Interviewer: The target is the FMN-dependent NADH-azoreductase of Cupriavidus oxalaticus, with this sequence: MREDVLNAKYAVLAKREHTPAQAIAWETVQRETARLFGYDVFVISTPMWNWGLPYRLKHYIDVITQPGLTFKWTPERGYEGLVLGRRAVVAYASSFDYGDGSPLARFDHQKGYLEDWLRMIGIDDIRTIAFGPTHPDAPAMPAARAQALKQAEALARTL

The starting minibinder is: MKKLYAILVVSDPKDLSKEEKAEVEKQIKIIKAVEKNNDLSGQLSLYYSSKNGDSKIEEKKLE

Folding the sequences together gives this model.
Amino acid sequence: MREDVLNAKYAVLAKREHTPAQAIAWETVQRETARLFGYDVFVISTPMWNWGLPYRLKHYIDVITQPGLTFKWTPERGYEGLVLGRRAVVAYASSFDYGDGSPLARFDHQKGYLEDWLRMIGIDDIRTIAFGPTHPDAPAMPAARAQALKQAEALARTL
Amino acid sequence: MKKLYAILVVSDPKDLSKEEKAEVEKQIKIIKAVEKNNDLSGQLSLYYSSKNGDSKIEEKKLE
Repeated sequence: MREDVLNAKYAVLAKREHTPAQAIAWETVQRETARLFGYDVFVISTPMWNWGLPYRLKHYIDVITQPGLTFKWTPERGYEGLVLGRRAVVAYASSFDYGDGSPLARFDHQKGYLEDWLRMIGIDDIRTIAFGPTHPDAPAMPAARAQALKQAEALARTL
Repeated sequence: MKKLYAILVVSDPKDLSKEEKAEVEKQIKIIKAVEKNNDLSGQLSLYYSSKNGDSKIEEKKLE
């Protein structure tokens, strides 16, 4: 998260006025979060880099995950999402099979993070497609690809 | 009419292997199929990222 965005967020939480740089940064935050509310279905298609999210996707998450805009928090209820009535499709691409039952499953720090984040902002209807393995030498690649394509076609018919 | 917002994270085209380029095209095909089969009006944000730190965002309507 850029320093101007972070400082603009803290000024809002503290009910202080923004500097000109903070006001510009906060306008970006408000525009990006407002965009979410103009859409009904979100599709996120992402590779796995270094067992996690690419930094650009994480930056987007940090920009739009804002108290009072995409979630709220109270002592009585904790976190409650505000992006309600929407659904998400997440397509994961990875070089190897990181799915359940794979010896690599424990290294997947992307899927759990991203789906928990979607739930945290209020998106509970999450459909997933896994395109791993994409590496040509991966042993399970042919079967996993056929299944992923079939699931993607079925999903595309039902949203 | 329901609206679709898609975010596709890709490597910089100059950094993509042949296999990675094929994977990006499959991801785009899925997004287009979701849009078409659900009668959605969609927008795509392409988040280009290079492993050497260069990055850019391209937005366009899905067709």

Designer: All structures and binding effects here are predicted by computer, not measured in a laboratory.

Interviewer: The first mutant changes Lys26 to Phe in the binder's helix, where the lysine sits near the target's Arg145. Is that a gain-of-affinity substitution?

Designer: Yes, predicted affinity improves. Phe26 rests against the target's Ile129, Phe131 and Ala148. It probably helps both by removing a repulsion between positive charges and by covering a hydrophobic patch. This mutant becomes the template, the best design so far, on which we build.

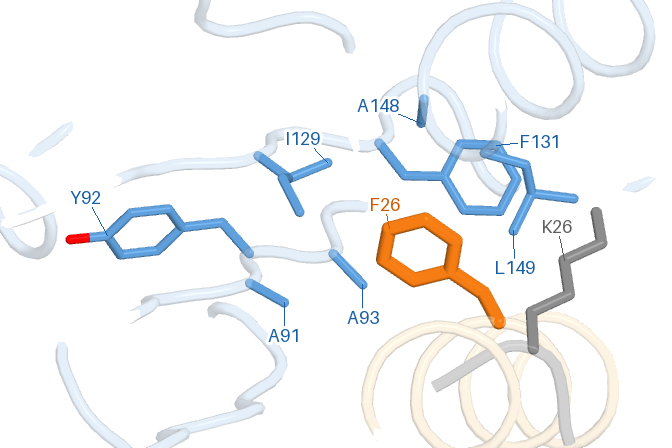
Lys26 to Phe near the target's Ile129, Phe131 and Ala148, with the old side chain gray, the new one orange and target residues blue. In every panel, a dashed line is a polar contact in that particular model; the discussion ignores those that don't recur across predictions.

Interviewer: Now take Phe26 to Leu on that patch, with Asn37 to Trp further along the helix, where the asparagine touches the target's Ala156 and Arg157. Does the binder become less sticky?

Designer: No, it is predicted to be about equally sticky, so the template stays. Leu26 meets the target's Phe131, Arg145 and Leu149, while Trp37 keeps the asparagine's partners. Position 26 may need hydrophobic bulk more than an aromatic ring.

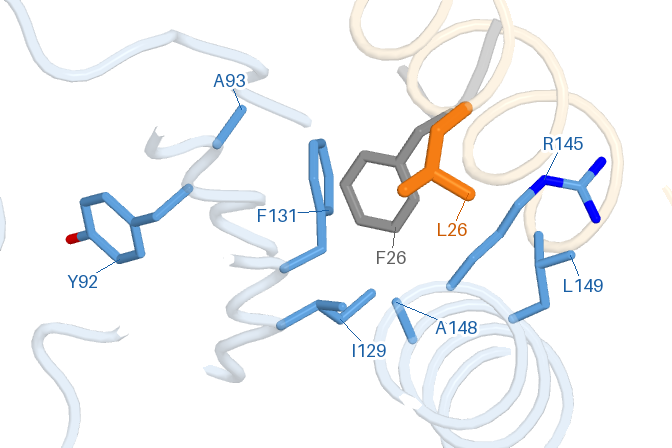
Phe26 to Leu beside the target's Phe131, Arg145 and Leu149.

Interviewer: Early in the helix, Lys18 has no stable partner, while Glu19 hydrogen-bonds to the target's Ser95 and Thr134 and touches His135 and Pro136. Would Lys18 to Leu with Glu19 to Ser leave binding unaffected?

Designer: Yes, essentially unaffected in the model, and neither is kept. Leu18 reaches the target's Pro136, but the short Ser19 retains only the bond to Thr134. Gain and loss may cancel.

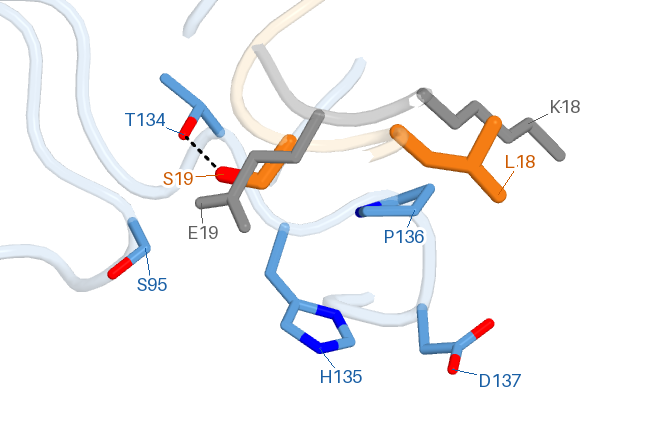
Lys18 to Leu and Glu19 to Ser by the target's Ser95, Thr134, His135 and Pro136.

Interviewer: The binder's Lys2 touches the target's Asp40, bonds to the Leu159 backbone and lies near Arg87. Ile57, in the binder's third strand, touches the target's Arg56. Does Lys2 to Glu with Ile57 to Met outperform the template?

Designer: No, they are predicted to perform alike, so the template stands. Met57 moves to the target's Tyr60. Glu2 forms a salt bridge with the target's Arg87 but shares the charge of nearby Asp40, so it probably trades one repulsion for another.

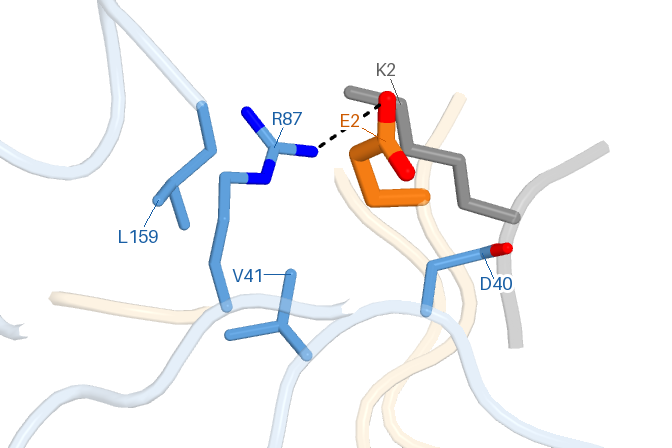
Lys2 to Glu near the target's Asp40 and Arg87.

Interviewer: Lys3, in the binder's first strand, touches the target's Tyr39 and makes backbone bonds with Asp40 and Val41. Gln43, in its second strand, hydrogen-bonds to that same tyrosine. What do Lys3 to Met and Gln43 to Tyr do to affinity?

Designer: They leave predicted affinity about where it is, and we drop both. Met3 preserves the lysine's contacts, which makes sense for bonds made by the backbone. Tyr43 finds no lasting partner, suggesting the glutamine's bond is dispensable here.

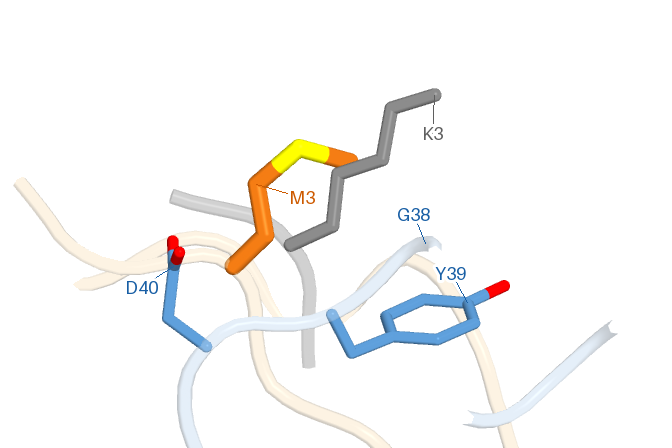
Lys3 to Met alongside the target's Tyr39 and Asp40.

Interviewer: What is the expected outcome of Tyr5 to Lys, Val9 to Pro and Ser49 to Asp? Tyr5 hydrogen-bonds to the target's Arg35 and lies against Tyr39 and Phe42. Val9 pairs with the target's Ser45 backbone and touches Thr46, Pro47 and Pro54. Ser49 grazes the target's Trp49.

Designer: Probably unchanged binding, so the template remains. Lys5 loses the target's Arg35 but keeps both aromatic neighbors. Pro9, having no amide hydrogen, gives up the backbone pairing, yet touches the target's Thr46, Pro54, Arg56 and Leu57. Asp49 also reaches Arg56. The new contacts may offset the lost bonds.

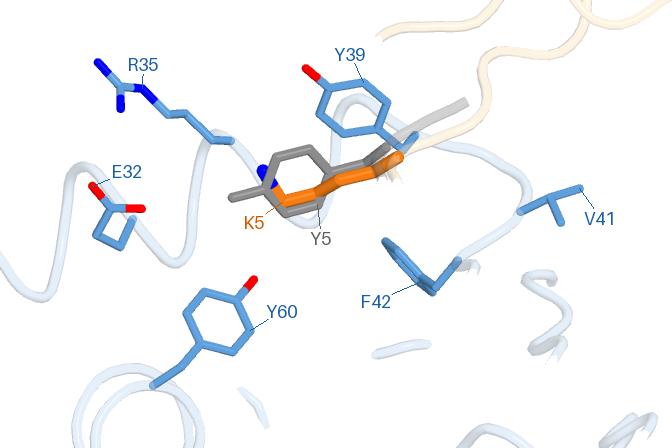
Tyr5 to Lys near the target's Arg35, Tyr39 and Phe42.

Interviewer: Val34, in the helix, touches the target's Val43 and Leu159. Tyr47, in the second strand, touches the target's Arg56 and Tyr60. Does Val34 to Ile with Tyr47 to Leu bring a gain of affinity?

Designer: Yes, computed affinity improves, and this is the new template. Ile34 contacts the target's Val43, Ile129 and Ala152, while Leu47 only brushes Arg56. A better hydrophobic fit is plausible, but neither substitution can be credited alone.

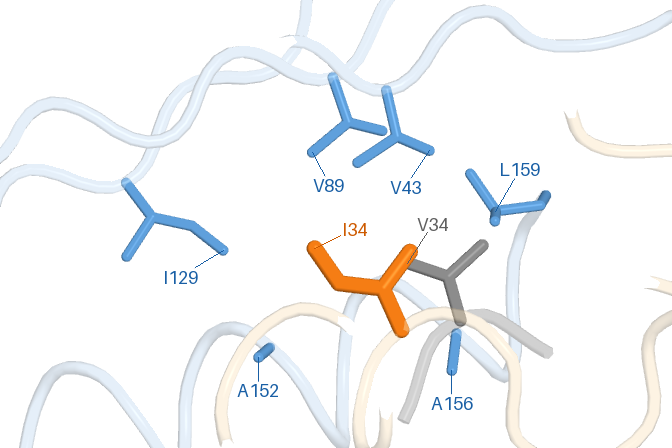
Val34 to Ile among the target's Val43, Ile129, Ala152 and Leu159.

Interviewer: Next are Lys3 to Glu and Val9 to Ile. Lys3 now also bonds to the target's Gly38 backbone, and Val9 sits among the target's Thr46, Pro47, Pro54 and Leu57. Is the binder less sticky?

Designer: Yes, less sticky by prediction, so both are discarded. Ile9 keeps the valine's partners, while Glu3 loses the Gly38 bond. An acid beside the target's Asp40 may be unfavorable, or isoleucine may crowd its site. This mutant cannot distinguish the two.

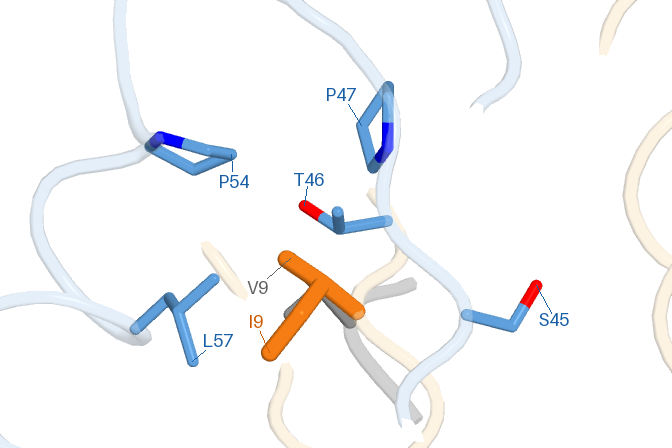
Val9 to Ile by the target's Thr46, Pro47, Pro54 and Leu57.

Interviewer: In the helix, Ala22's backbone bonds to the target's Arg145, Ile30 touches the target's Ala148, Leu149 and Ala152, and Ile31 touches its Ser45. Would Ala22 to Trp, Ile30 to Met and Ile31 to Trp leave binding unaffected?

Designer: No, predicted binding drops, and the template is retained. Trp22 reaches the target's Pro136 and Met141, Met30 meets Ala91 and Ala152, and Trp31 has no consistent target contact. Together they may be too bulky for the helix to seat well.

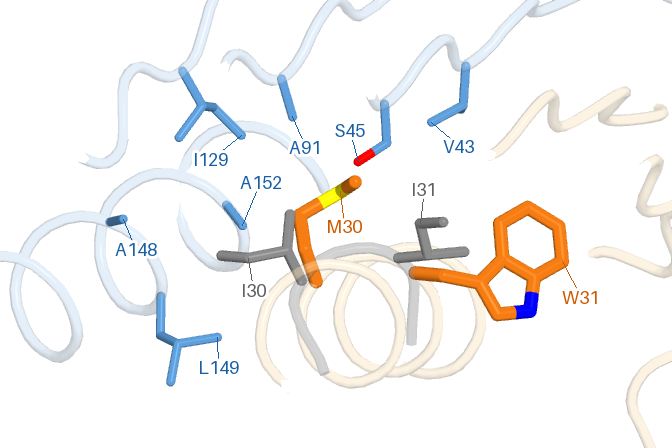
Ile30 to Met and Ile31 to Trp near the target's Ser45, Ala91 and Ala152.

Interviewer: In the third strand, Ser55 hydrogen-bonds to the target's Arg56, and Glu59 makes a salt bridge with the target's Arg35. Does Ser55 to Asp with Glu59 to Ile outperform the template?

Designer: Yes, it is predicted to outperform it, and it takes over as template. Asp55 forms a salt bridge with the target's Arg2 and touches Arg56 and His59, while Ile59 hardly reaches Arg35. An acid plausibly suits that basic patch, though the two substitutions are not tested apart.

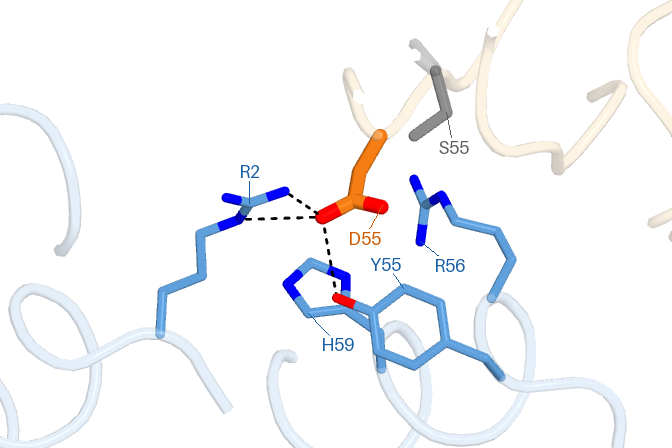
Ser55 to Asp near the target's Arg2, Arg56 and His59.

Interviewer: Ser11, in the loop after the first strand, just skims the target's Trp49. What does Ser11 to Ala do to affinity?

Designer: It reduces predicted affinity, so serine stays. Ala11 has no regular partner, and the binder's Gln43 loses the target's Tyr39. The hydroxyl might steady the loop, but the contacts give no clear explanation.

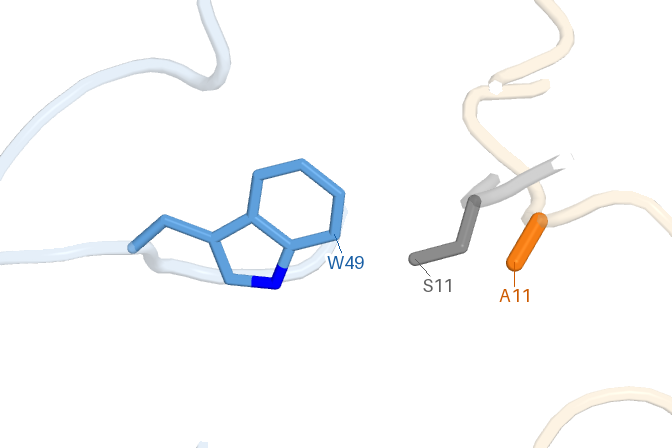
Ser11 to Ala beside the target's Trp49.

Interviewer: Leu4, in the first strand, lies against the target's Val43. What is the expected outcome of Leu4 to Arg?

Designer: Probably greatly diminished binding, so leucine stays. The binder shifts on the target. Arg4 forms a salt bridge with the target's Asp40 and makes the backbone bonds to Asp40 and Val41 that Lys3 makes in the template. A charge seems to fit the hydrophobic site so poorly that the strand slips out of register.

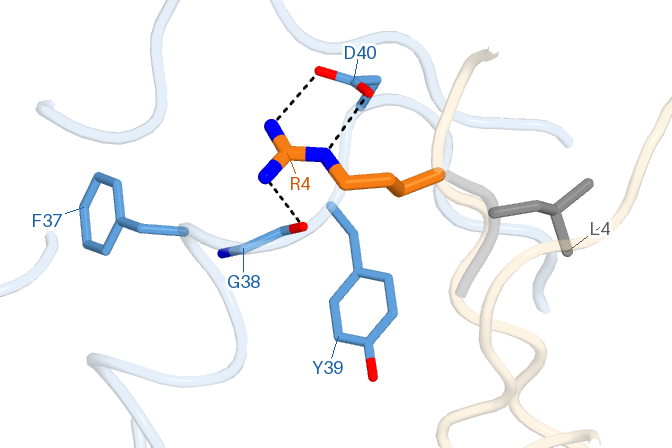
Leu4 to Arg near the target's Gly38, Tyr39 and Asp40, with the old binder laid onto the new pose.

Interviewer: Tyr5 now lies against the target's Arg35, Leu36, Tyr39 and Phe42, and the binder's loop residue Val10 lightly touches the target's Trp49. Does Tyr5 to Gln with Val10 to Phe give a gain of affinity?

Designer: No, it reduces modelled affinity, and neither carries forward. Gln5 keeps the backbone pairing but loses the target's Leu36 and Phe42, while Phe10 still only skims Trp49. Lost packing or added loop bulk could be responsible.

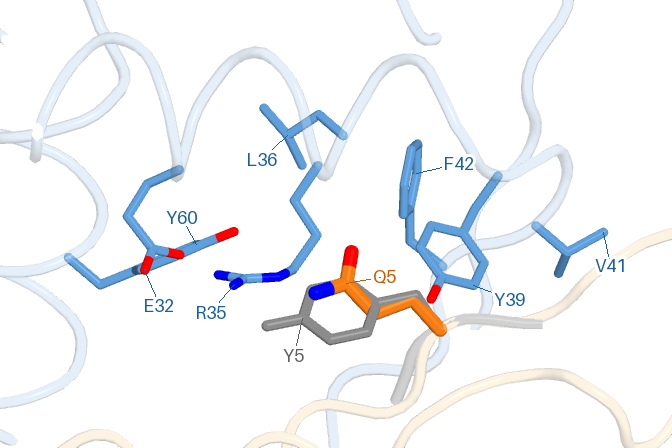
Tyr5 to Gln near the target's Arg35, Leu36, Tyr39 and Phe42.

Interviewer: Suppose Tyr5 to Gln comes instead with Gln43 to Glu, where the glutamine hydrogen-bonds to the target's Tyr39. Is the binder less sticky?

Designer: No, about equally sticky in the prediction, so the template holds. Gln5 touches the target's Tyr39 and Phe42, and Glu43 keeps the hydrogen bond. Glutamine can apparently be tolerated at position 5, which casts some suspicion on Phe10 in the previous mutant.

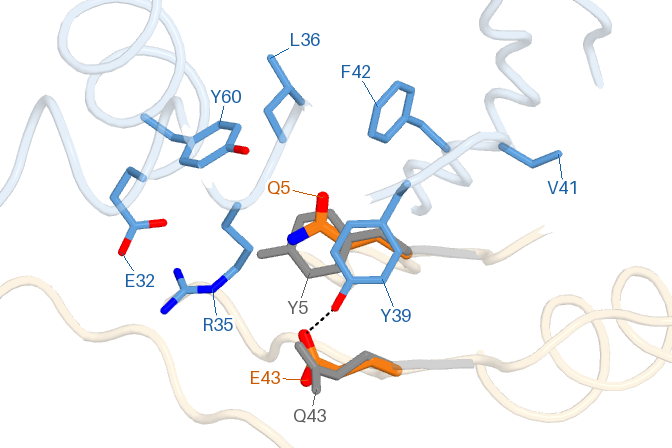
Tyr5 to Gln and Gln43 to Glu around the target's Tyr39 and Phe42.

Interviewer: In the helix, Glu23 brushes the target's Pro47, Ala93, Thr134 and Arg145. Ile34 touches the target's Val43, Val89 and Ala152, and Asn37 touches its Ala156. Would Glu23 to Gln, Ile34 to Val and Asn37 to Glu leave binding unaffected?

Designer: No, predicted binding rises, giving a new template. Gln23 settles against the target's Ala93 and hydrogen-bonds to Thr134. Val34 touches the target's Val43 and Leu159, and Glu37 adds Arg157, whose charge may suit it. The credit cannot be divided, but isoleucine at 34 is apparently not essential.

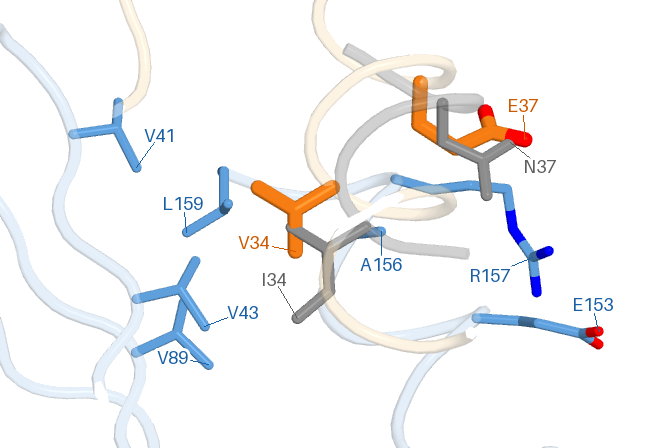
Ile34 to Val and Asn37 to Glu near the target's Val43, Ala156, Arg157 and Leu159.

Interviewer: Now combine Tyr5 to Gln, Gln43 to Glu and Ile57 to Lys. Tyr5 and Gln43 still meet around the target's Tyr39, and Ile57 grazes the target's Glu32 and Arg56. Does this outperform the template?

Designer: No, it is predicted to underperform by a wide margin, and is set aside. Gln5 and Glu43 make the same contacts as when paired before. Lys57 forms a salt bridge with the target's Glu32 but sits close to the positive Arg35. That makes the lysine the likeliest cause, although the template has also changed since that pair was tolerated.

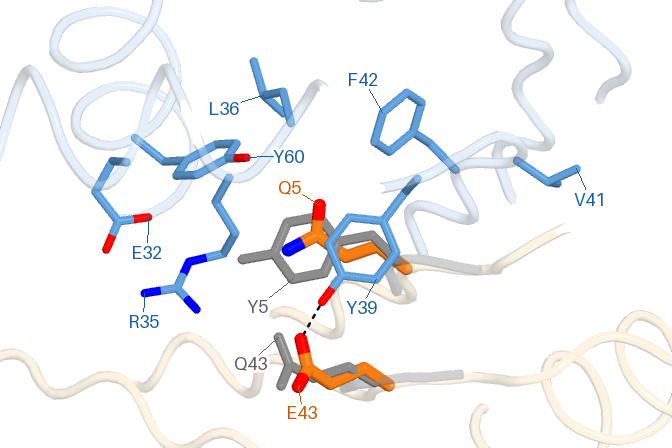
Tyr5 to Gln and Gln43 to Glu near the target's Arg35, Tyr39 and Phe42.

Interviewer: Which design comes out best?

Designer: The current template, predicted to bind far better than the start. It carries Glu23 to Gln, Lys26 to Phe, Asn37 to Glu, Tyr47 to Leu, Ser55 to Asp and Glu59 to Ile, and reads: MKKLYAILVVSDPKDLSKEEKAQVEFQIKIIKAVEKENDLSGQLSLLYSSKNGDDKIEIKKLE

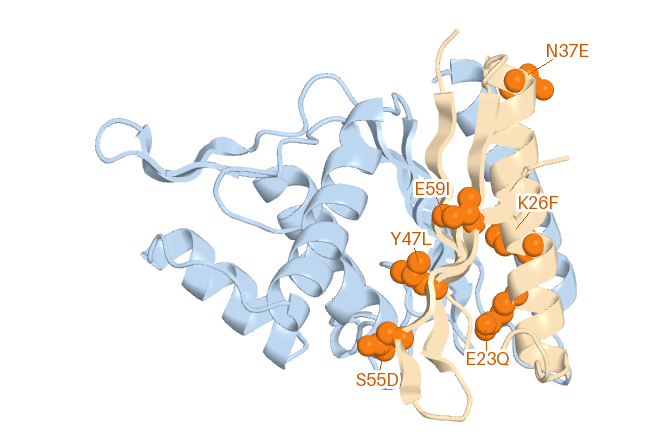
The final complex, with the target pale blue, the binder pale orange and side chains that differ from the start as orange spheres.

Interviewer: What does this target want from a binder?

Designer: The predictions favor a first strand whose backbone, at binder positions 3, 5, 7 and 9, pairs with the target from Asp40 to Ser45. Position 4 should be hydrophobic, like leucine, to meet the target's Val43, while position 5 is more forgiving.

They also favor a helix with hydrophobic side chains at 26, 30 and 34, covering the target's Phe131, Ile129, Ala152 and Val43. The clearest single gain is phenylalanine at 26. Around this core, the best design places hydrogen-bonding Glu19 and Gln23 by the target's Thr134, Glu37 by its Arg157, Leu47 by its Leu57 and Tyr60, and Asp55 by its Arg2, though none of these is tested alone.

The predictions argue against arginine at 4, lysine at 26 and alanine at 11, and less certainly against lysine at 57 or combined bulky substitutions at 22, 30 and 31. A new salt bridge is not enough by itself, since both of the largest predicted losses include one.